The binder covers a surface formed by helices and neighbouring loops of a DUF6545 domain-containing protein from Streptomyces sp. WAC 06725, where nonpolar side chains lie among charged ones. The binder is a 63-residue minibinder that reaches this surface mainly through its first and third helices. All structures and binding effects described here are computed, and none is measured.

Target sequence: MGPVEPLPRLPAAAPLWDALRRATPQIVLPTRPPWWDIDLRLTRRLAEINDGRLALRSYTDARITEAAWREGHRHGLKDDELAAVVEAARLKAAAAAKISGARPVSPLSAAPEAGGGADGASELAWLCRIAYAFVHSPVVEGVQPATGTAPSSEGARTT

Starting binder sequence: MKKYITFREAEKLMIEYFETYPSIDEAVEELKKFFKQVATEEYYQRILRYLKVFARYWVKVNQ

Structure prediction before any mutation:
Amino acid sequence: MGPVEPLPRLPAAAPLWDALRRATPQIVLPTRPPWWDIDLRLTRRLAEINDGRLALRSYTDARITEAAWREGHRHGLKDDELAAVVEAARLKAAAAAKISGARPVSPLSAAPEAGGGADGASELAWLCRIAYAFVHSPVVEGVQPATGTAPSSEGARTT
Amino acid sequence: MKKYITFREAEKLMIEYFETYPSIDEAVEELKKFFKQVATEEYYQRILRYLKVFARYWVKVNQ
């Protein structure tokens, strides 16, 4: 619970970072950190994710976040788990909207994104929870507007 | 005036200050004053964490 190793969770945030980078490539900071500067590499990844979350606020659809909140609550999610699912759903829909060329749906106030705590370790843990939900949550997938295709439990093939 | 600055914008400003001020300590103090004016308190704390790490990196690679 005290100080944690600086990078044990950085790869866990990679799927979220990657999705934000694809939707908002301007978040990639121009100074390339050297491999040996672990603190800078971590801090820059957090900064890039935060800039991506900020950039996508103009593409946030409140109907998606409201649906994610209701569906997550219906699935028994609470507190940080529910909040992470709601934020992941927001980001996934906003990223997809931006990539597809959709018009911004809500002007965003200048305020930065809420949540994640003040210190770096708490922020990383929060973003990793969002990243996990982003990849794995059926609530996140279920509220996406582009997921109208009925899933099939048949046809899975192994190679 | 905006109440926030992106980290991308903040890094560009940090580089400018580090290249123009006679010492990194002076540049950092002026950057803190500027960021406090343009960011909410919560966001300012995130920028300060970044500034601390970036200044340390800057000193190391330009030393």

The first variant, F7K/R49L, is predicted to destabilize the complex severely. In the starting design, helix 1 residue Phe7 rests against target Ala47, Asn50 and Asp51, while helix 3 residue Arg49 forms a salt bridge with target Glu123 and a hydrogen bond to the Ala118 backbone. The variant gives up both the ring and the salt-bridging group and cannot be placed reliably, so neither mutation can be singled out.

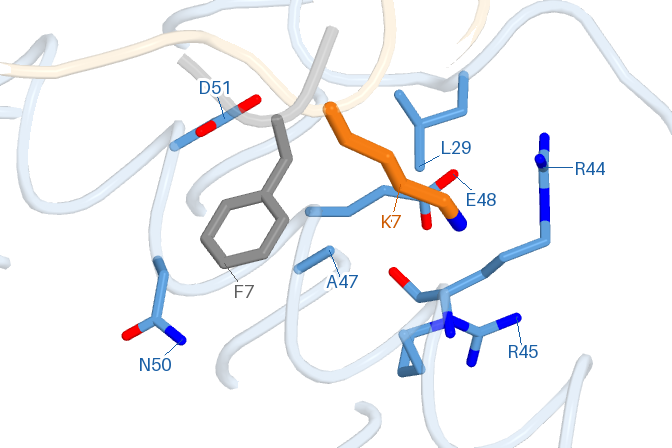
F7K laid onto the earlier pose near target Ala47, Asn50 and Asp51, with the old side chain gray, the new one orange and target residues blue. Throughout, dashed lines are the polar contacts of just the one model drawn; the text follows the consensus of the predictions, so the two can differ.

Y43Q, in helix 3, is predicted to stabilize the complex and becomes the incumbent. The tyrosine only grazes target Asp51, and the glutamine makes no lasting contact. Binder Arg46 now meets target Asn50 while Phe7 loses it, but these shifts do not clearly explain the gain.

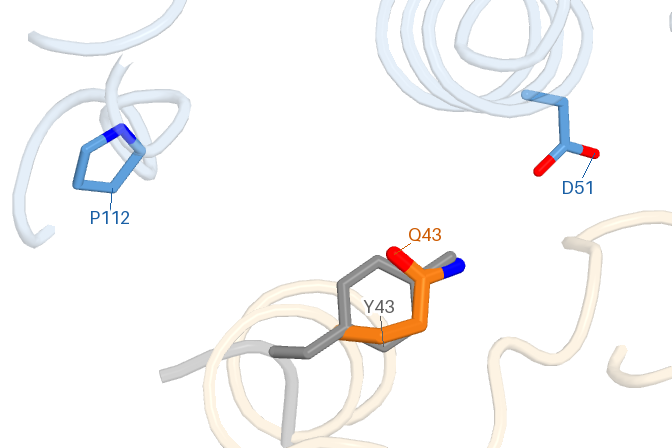
Y43Q with target Asp51 and Pro112.

Destabilization is predicted for V53D/Y57H. Binder Val53 lies against target Asp39 and Leu40, whereas the aspartate instead hydrogen-bonds to target Thr43. Histidine keeps the contacts of Tyr57 with target Pro34 and Leu40. Placing a carboxylate near Asp39 may be costly, although the smaller ring could also contribute.

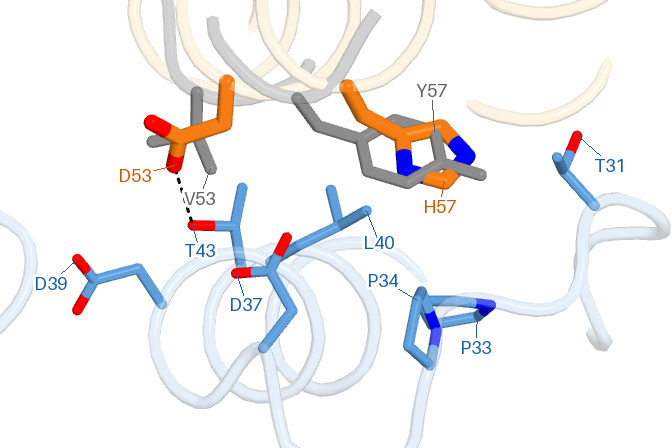
V53D/Y57H with target Pro34, Asp39, Leu40 and Thr43.

F7E/R46Y is predicted to destabilize the complex greatly, leaving its arrangement uncertain. Glutamate replaces the Phe7 ring with a negative charge near target Asp51, and tyrosine cannot form the salt bridge between binder Arg46 and target Glu123. Both changes plausibly suit this acidic region poorly.

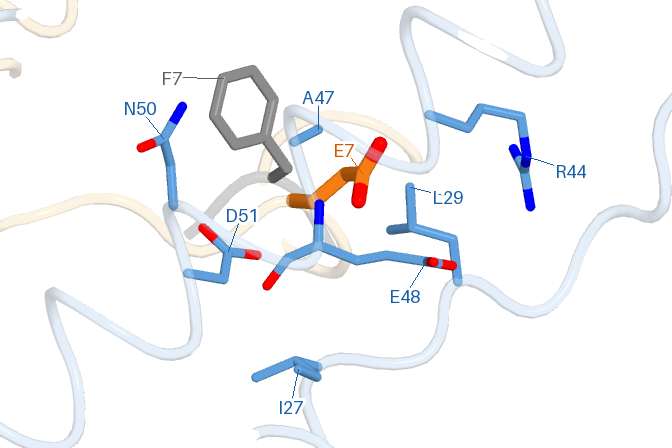
F7E laid onto the earlier pose near target Ala47, Glu48 and Asp51.

With Y57W, the prediction is a less stable complex. Tryptophan touches target Pro34 and Leu40 just as tyrosine does, and binder Tyr4 and Glu11 even gain contacts. The larger ring finds no new partner, but the contacts leave the loss unexplained.

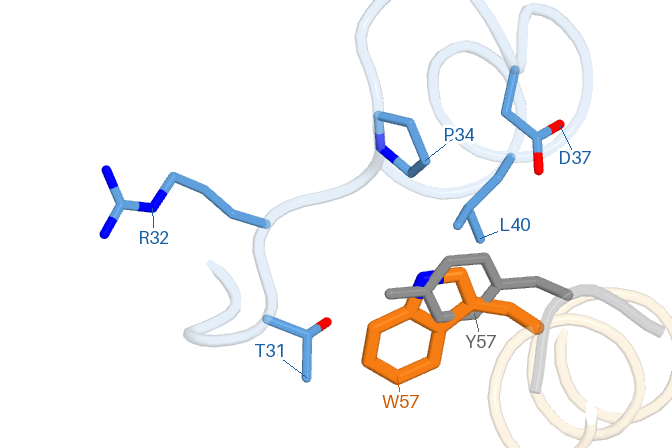
Y57W with target Thr31, Pro34 and Leu40.

I15M/Y50E brings a large predicted destabilization, and no dependable binding mode emerges. Ile15, in helix 1, only brushes target Thr31, but Tyr50, in helix 3, nestles among target Leu29, Thr43, Arg44 and Ala47 and hydrogen-bonds to Arg44. Exchanging that ring for a carboxylate is the likelier cause, though it is not tested alone.

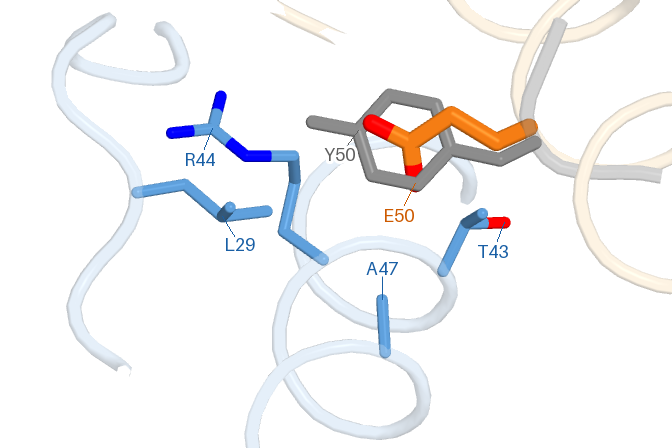
Y50E with target Leu29, Thr43, Arg44 and Ala47.

R49I/Y57K is also predicted to destabilize the complex sharply, with no trustworthy placement. Isoleucine cannot reproduce the bonds from Arg49 to target Glu123 and Ala118, and lysine brings a charge to nonpolar target Pro34 and Leu40. Either could be responsible.

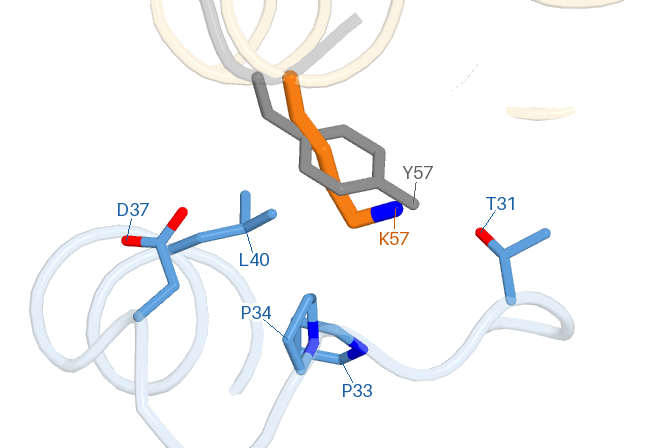
Y57K with target Pro34, Asp37 and Leu40.

R46Y alone is predicted to destabilize the complex. The binder's arginine contacts target Asn50 and pairs with Glu123, despite lying near the like-charged target Arg53. Tyrosine gives up the salt bridge and only skims target Asn50, Gly117 and Ala118, apparently gaining little in return. The loss is milder than for F7E/R46Y, which implicates F7E in that result.

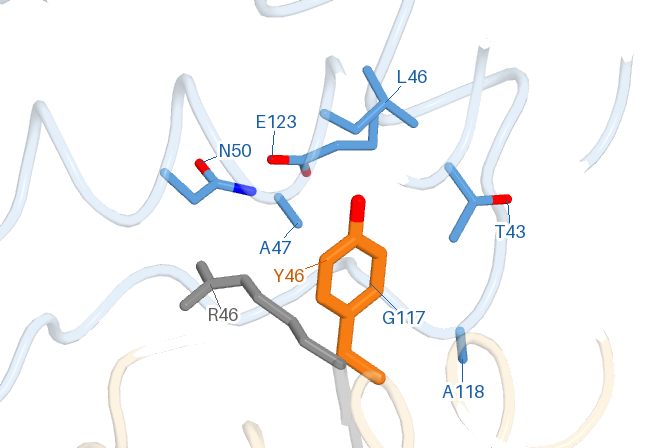
R46Y with target Asn50, Gly117, Ala118 and Glu123.

R46L leaves predicted stability essentially unchanged, and the incumbent stays. Leucine also forfeits the Glu123 salt bridge, but settles against target Leu46 and Asn50 and removes the positive charge near target Arg53, which now pairs with binder Glu42. These gains may offset the losses, which include the hydrogen bond from binder Arg49 to target Ala118.

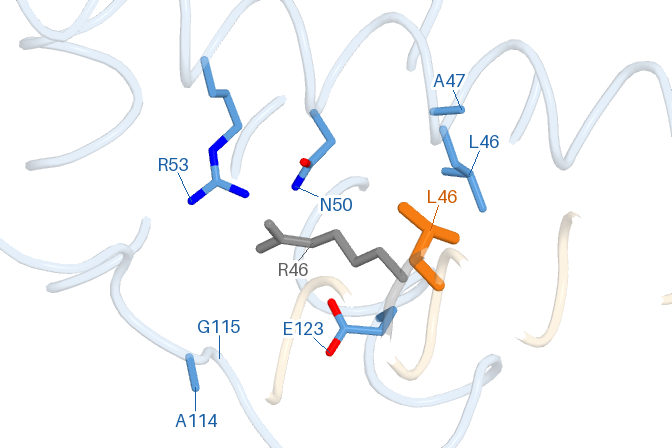
R46L with target Leu46, Asn50, Arg53 and Glu123.

For Y50W, the predicted destabilization is large, and the binder has no well-defined position. Tryptophan is aromatic like tyrosine, so the space among target Leu29, Thr43, Arg44 and Ala47 is probably selective for size and shape.

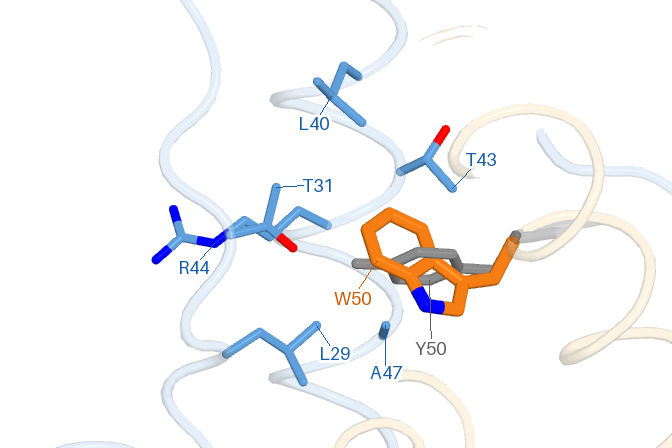
Y50W with target Leu29, Thr43, Arg44 and Ala47.

T6I/Y50R is predicted to destabilize the complex drastically and yields no reliable geometry. Isoleucine removes the hydroxyl of binder loop residue Thr6, which touches target Asp51. Arginine replaces the Tyr50 ring with a positive charge beside target Arg44, a plausible liability that cannot be separated from T6I.

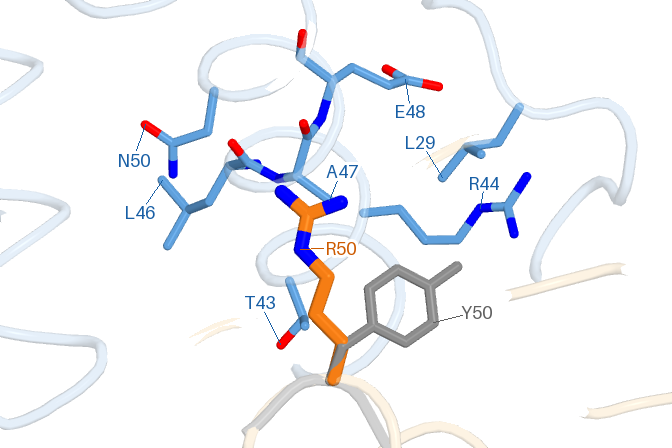
Y50R laid onto the earlier pose near target Leu29, Arg44 and Ala47.

The complex is predicted to be destabilized by V61P, near the end of helix 3. Val61 touches target Trp36, whereas proline has no persistent partner, and binder Lys60 loses Trp36 as well. Proline lacks a backbone hydrogen-bond donor and may distort the helix end.

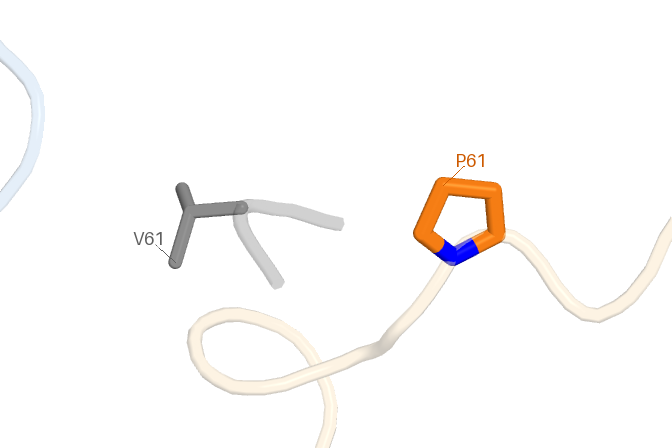
V61P, with the old binder laid onto the new pose and no target residue close enough to draw.

E11Y/Y50F is predicted to stabilize the complex substantially and is carried forward. In helix 1, Glu11 hydrogen-bonds to target Thr31 and forms a salt bridge with Arg44. Tyr11 instead lies against target Leu29 and Pro30 and hydrogen-bonds to Arg44 and the Pro30 backbone. Binder Phe50 keeps the old ring's packing without its hydrogen bond to Arg44. The pair may cover Leu29 better while still giving Arg44 a polar partner, but the individual contributions are unknown.

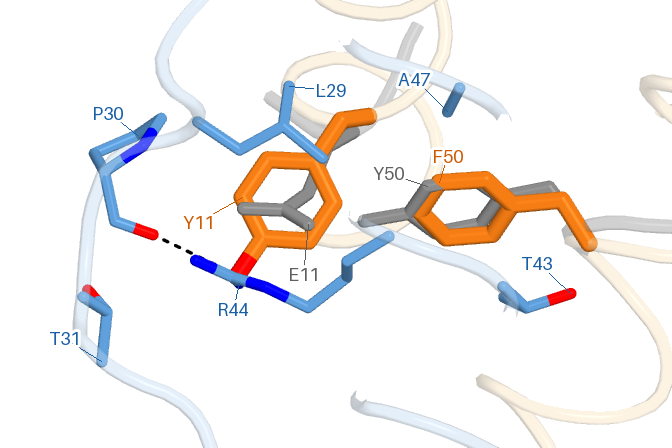
E11Y/Y50F with target Leu29, Pro30, Thr31 and Arg44.

Stabilization is predicted for R46F, which joins the incumbent. Phenylalanine trades the arginine's salt bridge and Asn50 contact for packing against target Thr43, Leu46 and Ala47, still touching Glu123. Elsewhere, binder Lys12 gains target Pro30 and binder Thr40 gains target Pro112, while Tyr11 loses its hydrogen bond to Pro30. A wholly nonpolar ring may fill this site better than leucine and without the polar hydroxyl of tyrosine, although those were tested before E11Y/Y50F.

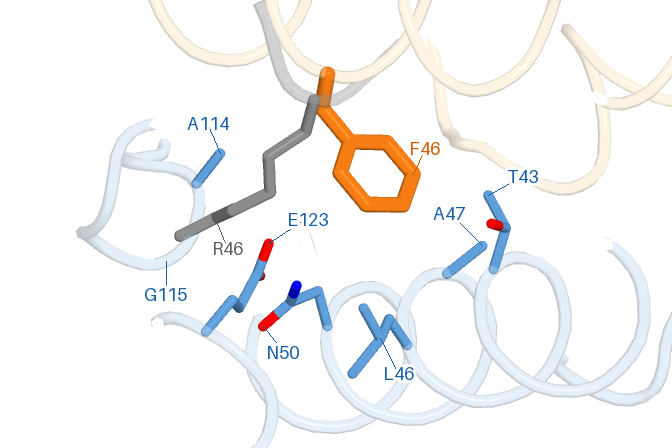
R46F with target Thr43, Leu46, Ala47 and Glu123.

F7G is predicted to destabilize the complex. Glycine keeps the backbone hydrogen bond to target Asp51 but loses the ring's contacts with Ala47, Asn50 and Asp51, and binder Tyr11, Lys12 and Thr40 lose contacts too. The side chain appears to matter, though glycine may also loosen helix 1.

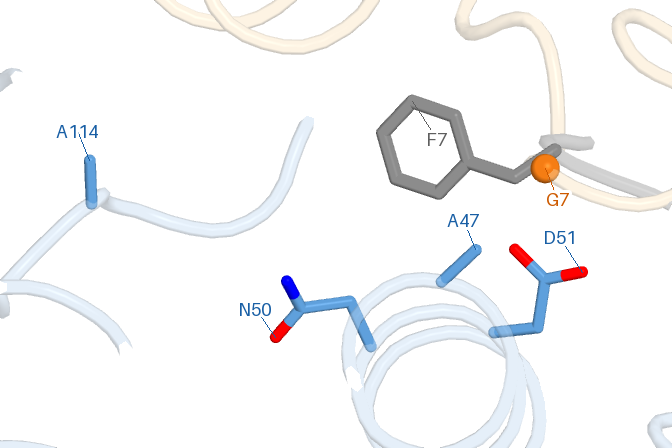
F7G with target Ala47, Asn50 and Asp51.

I47L/V53A makes no appreciable difference to predicted stability and is not retained. Neither isoleucine nor leucine at binder position 47, in helix 3, consistently reaches the target. Binder Ala53 keeps target Asp39 but loses Leu40, suggesting that this nonpolar position tolerates a smaller side chain.

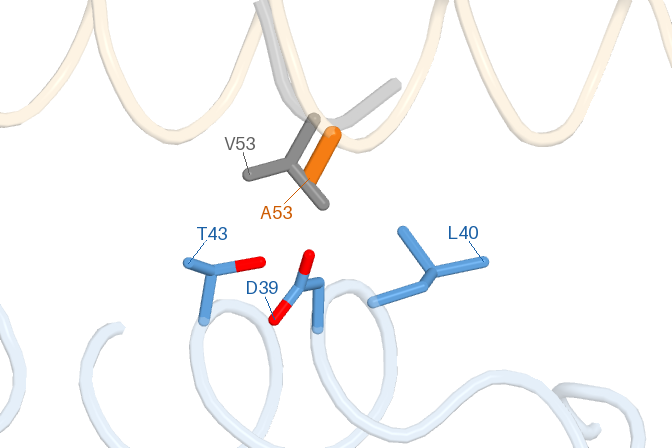
V53A with target Asp39, Leu40 and Thr43.

Q43Y/R56H is predicted to destabilize the complex strongly, and its structure becomes uncertain. Binder Gln43 has only a glancing contact with target Pro112, while Arg56, in helix 3, forms a salt bridge with target Asp39 that the shorter, mostly neutral histidine is unlikely to keep. The starting design accommodates Tyr43, which points toward R56H, but the reversion may contribute.

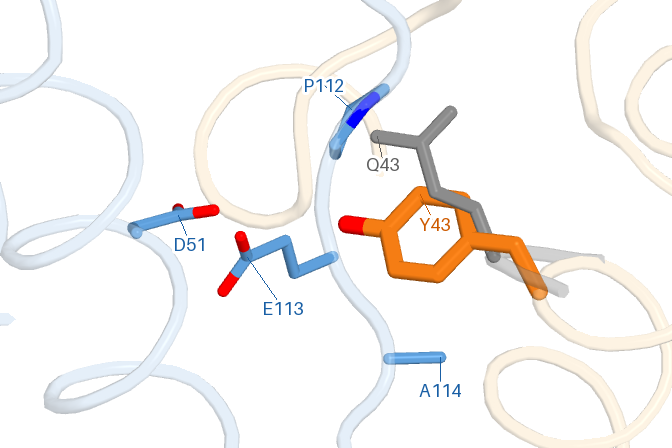
Q43Y with target Asp51, Pro112 and Glu113.

The best design overall carries E11Y/Y43Q/R46F/Y50F. It is predicted to form a much more stable complex than the starting design, and its interface is modelled with confidence.

Final binder sequence: MKKYITFREAYKLMIEYFETYPSIDEAVEELKKFFKQVATEEQYQFILRFLKVFARYWVKVNQ

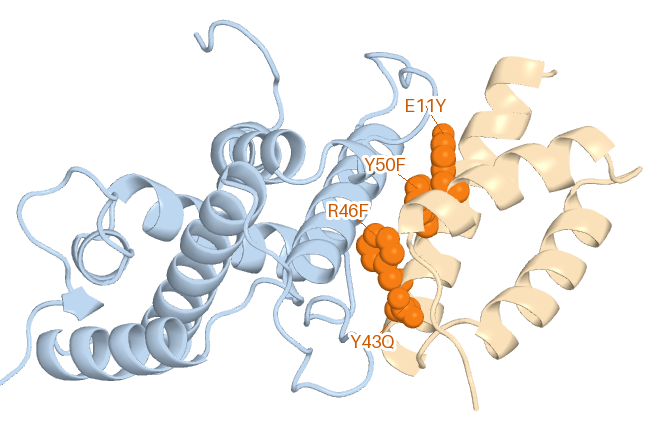
The final complex, with the target pale blue, the binder pale orange and the side chains that differ from the start as orange spheres.

For this target, the predictions favor a cluster of aromatic side chains: phenylalanine at binder positions 7, 46 and 50 around target Ala47, and tyrosine at position 11 against target Leu29, Pro30 and Arg44. The support for Tyr11 and Phe50 is joint. Toward the end of helix 3, they favor a small nonpolar residue at binder position 53, tyrosine at 57 against target Pro34 and Leu40, and an undistorted helix presenting Lys60 and Val61 to target Trp36. Glutamine is preferred to tyrosine at binder position 43, for reasons that remain unclear.

The favored designs also keep binder Arg49 and Arg56 paired with target Glu123 and Asp39, although these arginines are only ever replaced alongside other mutations. Binder Arg8, which hydrogen-bonds to the backbone of target Gln26 and Val28, is untested. The predictions argue against tryptophan at binder positions 50 and 57, tyrosine at 46, glycine at 7 and proline at 61 and, less directly, against charged side chains at positions 7, 50, 53 and 57.